Researcher: The site on our target, an archaeal Mut7-C RNase domain-containing protein, mixes aromatic and aliphatic side chains with lysines, arginines and exposed backbone. A binder has to cover the greasy parts while satisfying the polar groups between them.

The target sequence is: MKFLVDHMLGKLAKYLRFMGYDTYYPDGQLSDNTLIKIAREEERIIITRDKELARRSNGFLVKSDNYEKQLREVIENFNLNTDNLLSRCSVCNEPLVPVKKEDVKDKVPVYVYEHNNEFYMCPKCRRIYWYGTHTERIERKIKRITEELYEDRREGEK

The starting design, a 64-residue minibinder, is: SEEEMFYLVRNSPDFRQELLKSPKFRESLKDMGMSPEDFLKEVEKMTEDQLRNFVFYTFMRLNL

A model of the two together, with the target as the first chain:
Amino acid sequence: MKFLVDHMLGKLAKYLRFMGYDTYYPDGQLSDNTLIKIAREEERIIITRDKELARRSNGFLVKSDNYEKQLREVIENFNLNTDNLLSRCSVCNEPLVPVKKEDVKDKVPVYVYEHNNEFYMCPKCRRIYWYGTHTERIERKIKRITEELYEDRREGEK
Amino acid sequence: SEEEMFYLVRNSPDFRQELLKSPKFRESLKDMGMSPEDFLKEVEKMTEDQLRNFVFYTFMRLNL
Repeated sequence: MKFLVDHMLGKLAKYLRFMGYDTYYPDGQLSDNTLIKIAREEERIIITRDKELARRSNGFLVKSDNYEKQLREVIENFNLNTDNLLSRCSVCNEPLVPVKKEDVKDKVPVYVYEHNNEFYMCPKCRRIYWYGTHTERIERKIKRITEELYEDRREGEK
Repeated sequence: SEEEMFYLVRNSPDFRQELLKSPKFRESLKDMGMSPEDFLKEVEKMTEDQLRNFVFYTFMRLNL
């Protein structure tokens, strides 16, 4: 399942990429016709706050102006999972690849290098990723949202 | 921007001092295992790639 996220939803796009989903996010505002063409050609679901764009593209209309609530709406509607969490570059949308620790010695801060043994890289922009407290916070936020959705579904079924 | 932050951290001791006033920036240093003193000492020694990845981590942390 692949997404195209409207220019105004940049933080939502980053979080969908953190969840491992292929998410196109335009570098600037594109016309609705251009967005629809890209989504059709690449088999992407458009996510937008624009009612007309959502209708024309048979896309998903997010209602909230808060990115956590927007992420919750998308997770719930598409039944998204956490199986590929932190597997994709949040900037380039490329799948991350593992790199050898010795190859990043001169590419990360010394304290990061000394305290981590597993590193990943975006093959496009070459940004280095490692699991730290920042990625732990992202992971916890996403898992909290999914757990809340599961609990709400269970309570509504009682 | 991330590029703007890279330039300022690399070239402006005054900007480094202003960053240290930010609780979010200090927390990002702690997340990397660095004290404020470690930051000031080590930023001069970072390679360009080290500094770019430091800035990326910091910029992402400050904007989340």

Modeller: All the structures and outcomes we discuss are model predictions, untested by experiment. Each variant is compared with the template, meaning the best design so far.

Researcher: The binder's last residue, Leu64, rests against Tyr15 and Ile138 of the target. Is L64K an upgrade?

Modeller: No, it is predicted to be a large downgrade, with no reliable bound structure. The likely trouble is that lysine brings a charge to a hydrophobic patch.

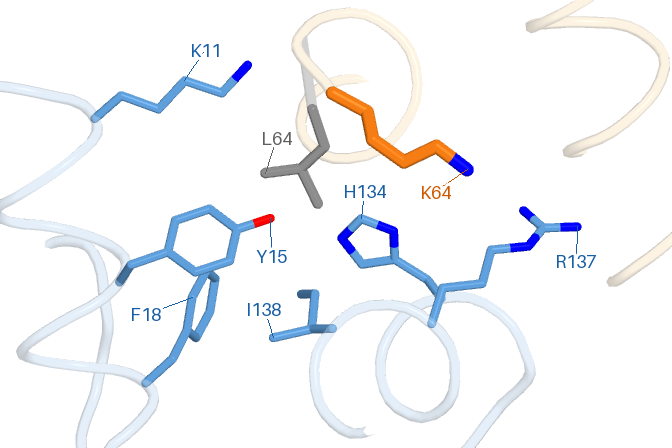
L64K near the target's Tyr15, Phe18 and Ile138, with the old side chain gray, the new one orange and target residues blue. Each close-up shows one of several predicted models, with close polar atoms joined by dashes; the discussion ignores those that don't recur across predictions.

Researcher: Binder Gln50, in helix 5, lies along the target's Asp106, Lys107 and Val108, and hydrogen-bonds to the Val108 backbone. How would you categorise Q50Y?

Modeller: As strongly affinity-reducing in the prediction, which settles on no clear pose. A bulky ring may not fit where slender glutamine follows the target loop.

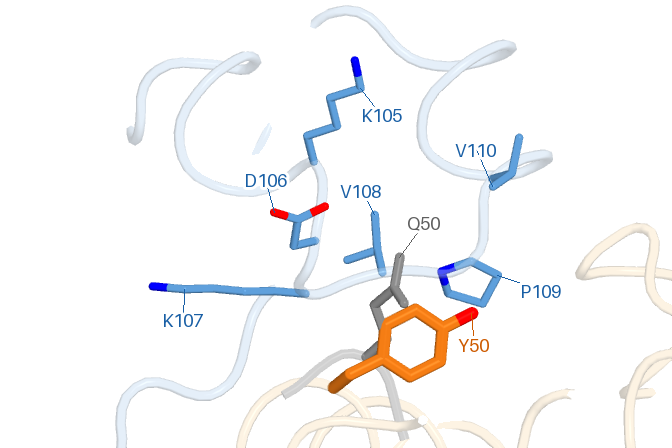
Q50Y beside the target loop containing Asp106, Lys107 and Val108.

Researcher: Met46, in a binder loop, leans on the target's Pro109. Is M46I deleterious to binding?

Modeller: Yes, it is predicted to be deleterious, and the binder's placement becomes uncertain. Isoleucine is still hydrophobic, but it is shorter and branched, so it may not reach the proline as methionine does.

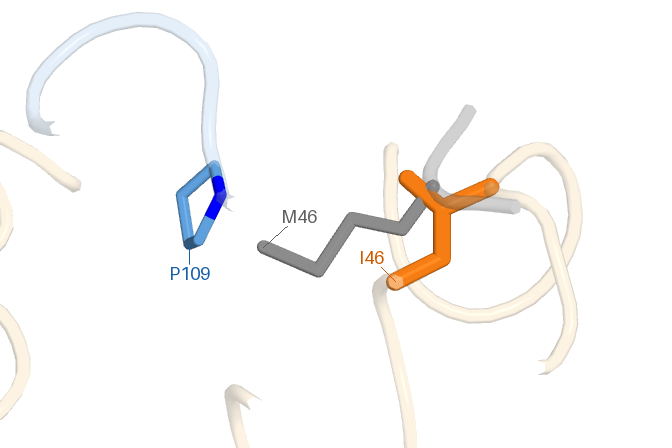
M46I with the target's Pro109.

Researcher: Asp31, in binder helix 3, sits against the target's Thr133 and hydrogen-bonds to it. Does D31H gain or lose affinity?

Modeller: It is expected to lose a great deal, and no dependable complex emerges. A small carboxylate is a good acceptor for a threonine hydroxyl, and the larger, mostly neutral imidazole probably cannot take its place.

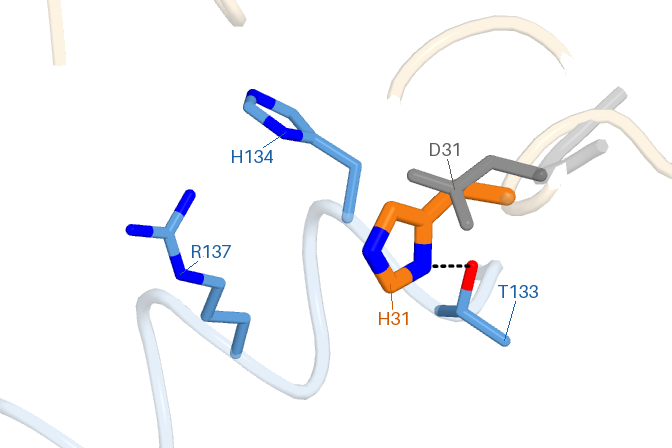
D31H near the target's Thr133, His134 and Arg137.

Researcher: Back to binder Gln50 and its hold on the target loop from Asp106 to Val108. Would Q50H be an improvement?

Modeller: No, the prediction is much worse, with the docking unresolved. Histidine can form hydrogen bonds, so polarity alone seems insufficient. Glutamine's reach and flexibility may be what count.

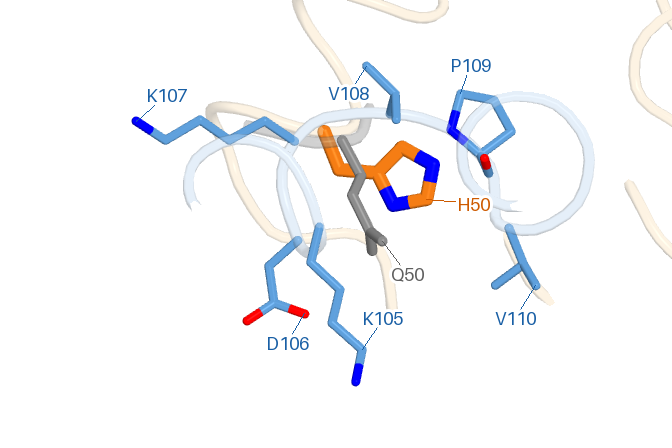
Q50H alongside target residues Lys105 to Val110.

Researcher: Phe56, in binder helix 5, lies against Arg127 and Tyr129 on a target strand. Which category does F56Q fall into?

Modeller: Affinity-reducing, by a wide predicted margin, and without a trustworthy pose. A phenyl ring offers a broad, flat face to both arginine and tyrosine, which an amide presumably cannot match.

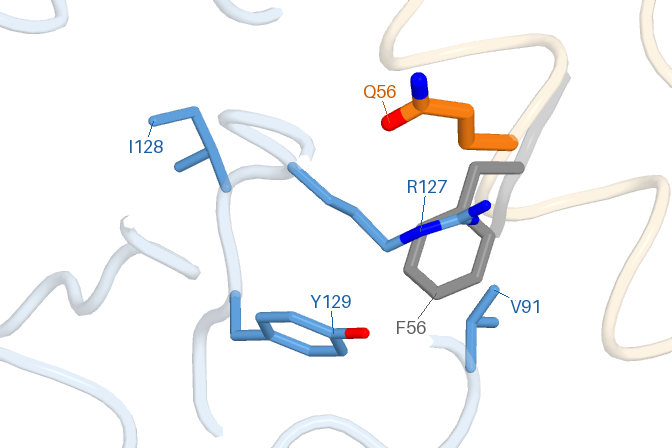
F56Q with the target's Arg127, Ile128 and Tyr129.

Researcher: Does F56E, at that same contact with the target's Arg127 and Tyr129, harm binding?

Modeller: Yes, severely, according to the model, which cannot place the binder with confidence. Glutamate could in principle pair with the arginine, but that apparently does not make up for losing the ring.

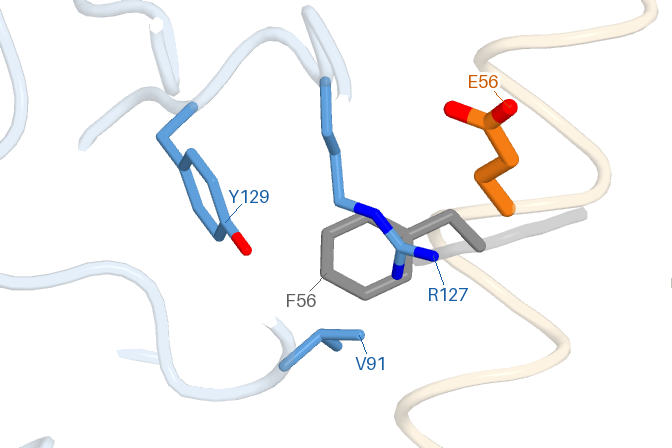
F56E near the target's Val91, Arg127 and Tyr129.

Researcher: Glu42, in binder helix 4, only grazes the target's Tyr111. Is affinity gained or lost with E42K?

Modeller: The model has it losing affinity and gives no firm pose. So light a contact does not explain that. Reversing the charge might disturb the binder itself or its approach to a site rich in basic residues.

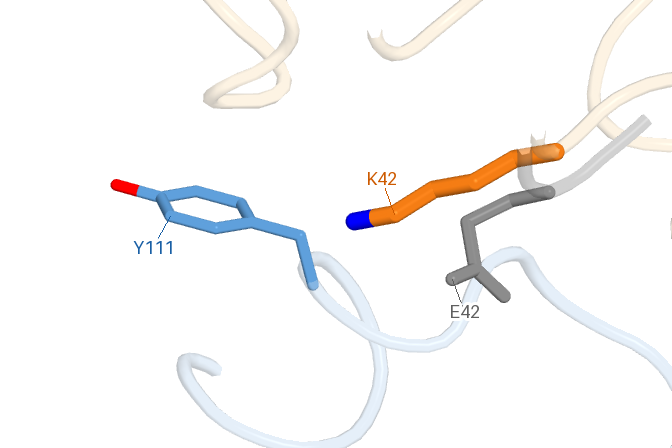
E42K with the target's Tyr111.

Researcher: Is F56L an upgrade on the binder phenylalanine that covers the target's Arg127 and Tyr129?

Modeller: No, it is a large computed downgrade, with no convincing bound arrangement. Amide, acid and aliphatic replacements all fare badly, which suggests that this spot needs an aromatic face as well as hydrophobicity.

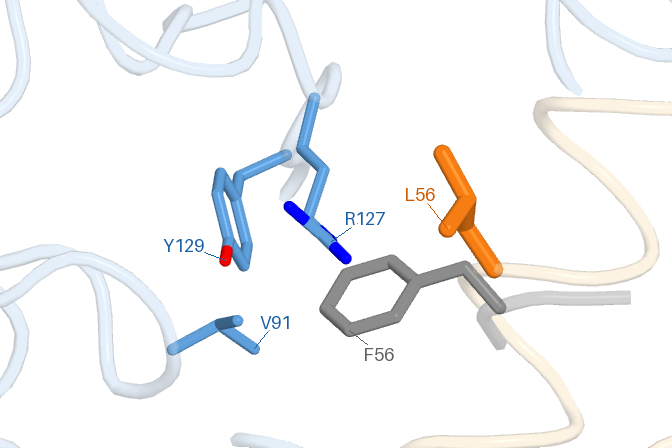
F56L beside the target's Val91, Arg127 and Tyr129.

Researcher: How would you classify E42D, which shortens the binder glutamate that brushes the target's Tyr111?

Modeller: As roughly affinity-neutral in the prediction, so the template stays. Asp42 has no lasting target contact, and the binder's Met34 and Asp38 also let go of Tyr111. Those contacts therefore look dispensable, and the contrast with lysine hints that charge matters more than length at position 42.

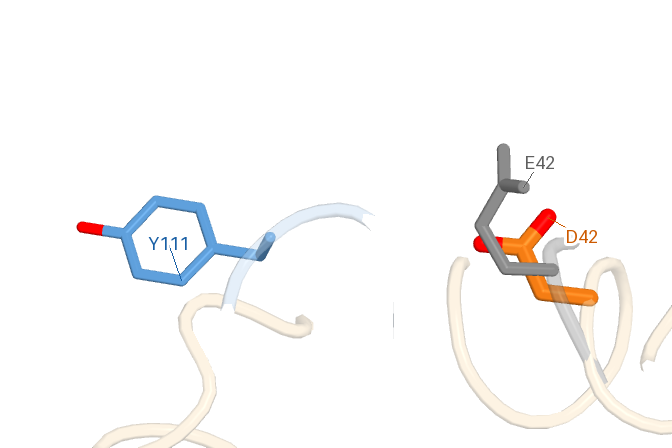
E42D with the target's Tyr111.

Researcher: Binder Arg61, in helix 5, presses against the target's His134 and Arg137, putting positive charges close together. Is R61W deleterious?

Modeller: No, it is predicted to be advantageous, and this variant becomes the template. Trp61 keeps both contacts and adds Thr133, while the binder's Leu64 shifts from Tyr15 to His134. The gain plausibly comes from removing the repulsion and offering an indole ring, which suits both histidine and arginine as neighbours.

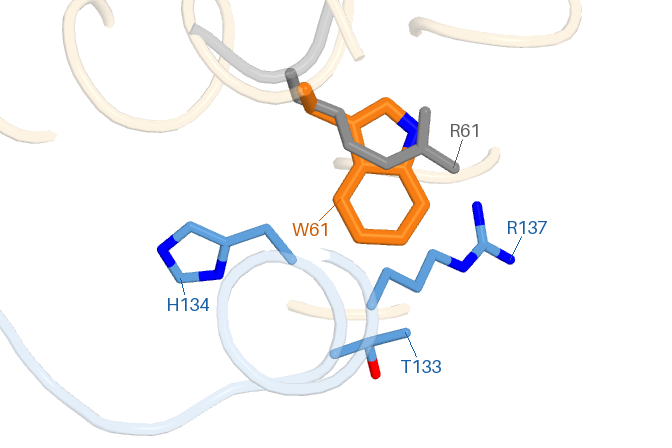
R61W against the target's Thr133, His134 and Arg137.

Researcher: Thr47, in a binder loop, hydrogen-bonds to the backbone of the target's Asp106. With Trp61 in place, does T47I gain or lose affinity?

Modeller: The predicted loss is large, and the pose is no longer well defined. Isoleucine keeps the branching but lacks the hydroxyl, so the hydrogen bond is the likely casualty.

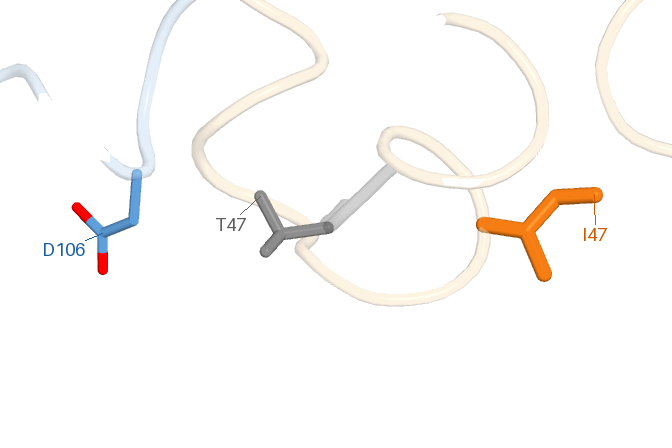
T47I laid onto the template's pose, beside the target's Asp106.

Researcher: In this template, Met60 of binder helix 5 touches the target's His134. Is M60L an upgrade?

Modeller: No, the model makes it more of a sidegrade, and methionine stays. Leu60 meets His134 too, so a hydrophobic side chain of similar size seems to be enough.

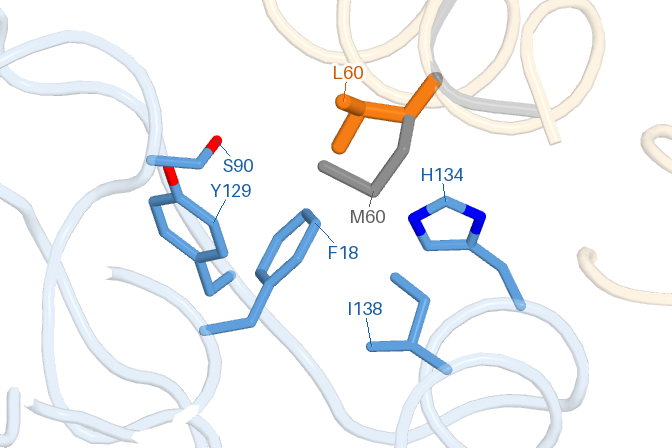
M60L among the target's Phe18, Tyr129, His134 and Ile138.

Researcher: Take binder Met46 again, resting on the target's Pro109. How do you categorise M46N?

Modeller: As sharply affinity-reducing in the calculation, with no secure placement. Asparagine is both short and polar. Together with isoleucine, it suggests that this position needs a long, nonpolar side chain.

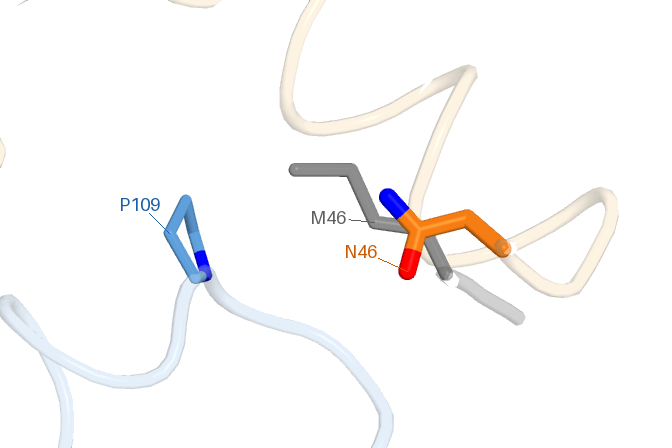
M46N with the target's Pro109.

Researcher: Met32, in binder helix 3, contacts the target's Val112. Is M32Y harmful to binding?

Modeller: No, it is expected to help, and it joins Trp61 in the template. Tyr32 spans the target's Pro109, Val112 and Trp130, so the ring probably covers this hydrophobic patch more fully. The binder's other contacts rearrange too. Asp31 picks up Trp130, Gln50 picks up Pro109, and Phe54 leaves that proline. Asn53 trades its hydrogen bond to Lys107 and its packing with Ile128 for contact with Val108.

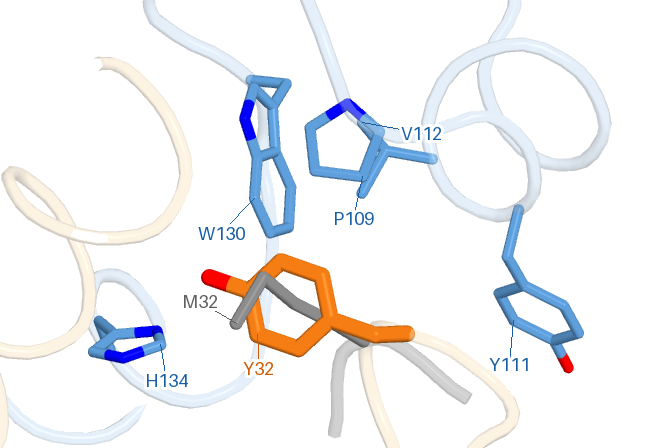
M32Y with the target's Pro109, Val112 and Trp130.

Researcher: Phe39, in binder helix 4, has no consistent contact with the target. Does F39L gain or lose affinity?

Modeller: It gains affinity in the prediction and is carried into the template. Leu39 makes no consistent contact either, but the binder's Met60 and Leu64 now reach the target's Phe18, while Trp61 leaves Thr133. The effect looks indirect, perhaps a change in how the binder's helices settle together, and the contacts do not establish the cause.

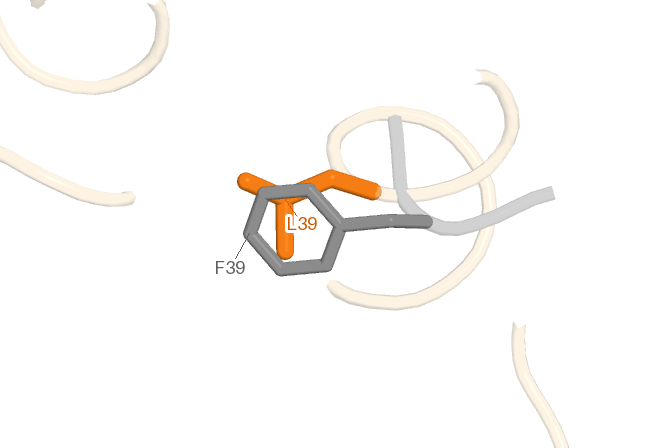
F39L, with no target residue close enough to be drawn.

Researcher: Binder Gln50 now runs along target residues Asp106 to Pro109, still hydrogen-bonded to the Val108 backbone. Is Q50T an upgrade?

Modeller: No, it is a large predicted downgrade. Thr50 hydrogen-bonds to the backbone of Asp106, Lys107 and Val108, and lies against Lys107, Val108 and Pro109. The binder's Asn53 and Phe54 return to their earlier contacts, while Asp31 loses the target's Trp130 and Gly132. The extra hydrogen bonds do not translate into a better result. With rings also disfavoured, glutamine's length and shape may be what seats the binder best.

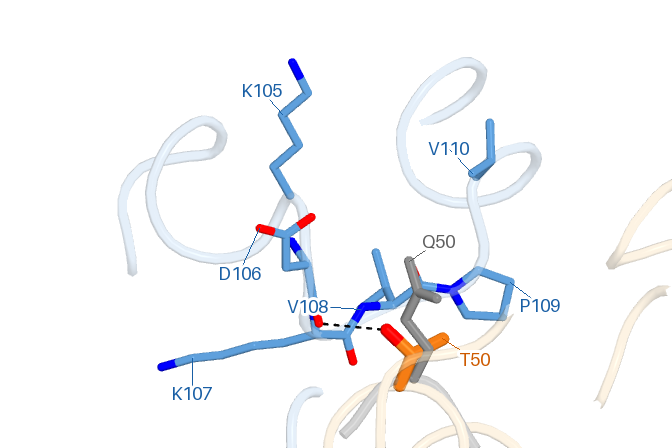
Q50T against the target loop containing Asp106, Lys107, Val108 and Pro109.

Researcher: Which design comes out best overall?

Modeller: R61W+M32Y+F39L, which has a confidently modelled interface and is predicted to be far better than the starting design.

Its sequence is: SEEEMFYLVRNSPDFRQELLKSPKFRESLKDYGMSPEDLLKEVEKMTEDQLRNFVFYTFMWLNL

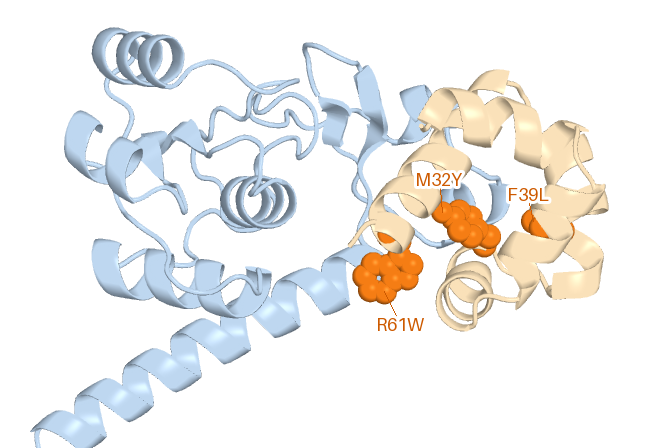
The final complex, with the target pale blue, the binder pale orange and the side chains that differ from the start as orange spheres.

Researcher: What does this target want from a binder?

Modeller: The predictions favor aromatic side chains at three binder positions: Tyr32 over the target's Pro109, Val112 and Trp130, Phe56 against Arg127 and Tyr129, and Trp61 against His134 and Arg137. They favor nonpolar cover elsewhere, with long Met46 on Pro109, Leu64 by Phe18 and Ile138, and either methionine or leucine at 60. Away from the interface, leucine is preferred to phenylalanine at 39.

The favored polar anchors on the binder are Asp31 for the target's Thr133, Thr47 for the Asp106 backbone and Gln50 for the Val108 backbone. In the final model, the binder's Asn53 and Tyr57 add hydrogen bonds around the target's Ile128 and Trp130, and its Glu2 and Glu27 pair with Arg127 and Arg137, though no variant probes those positions.

The predictions argue against positive charge at binder positions 42, 61 and 64, against removing the ring at 56 or the hydroxyl at 47, and against shortening Met46. They also disfavor histidine at 31, and either a ring or a short, branched side chain in place of Gln50.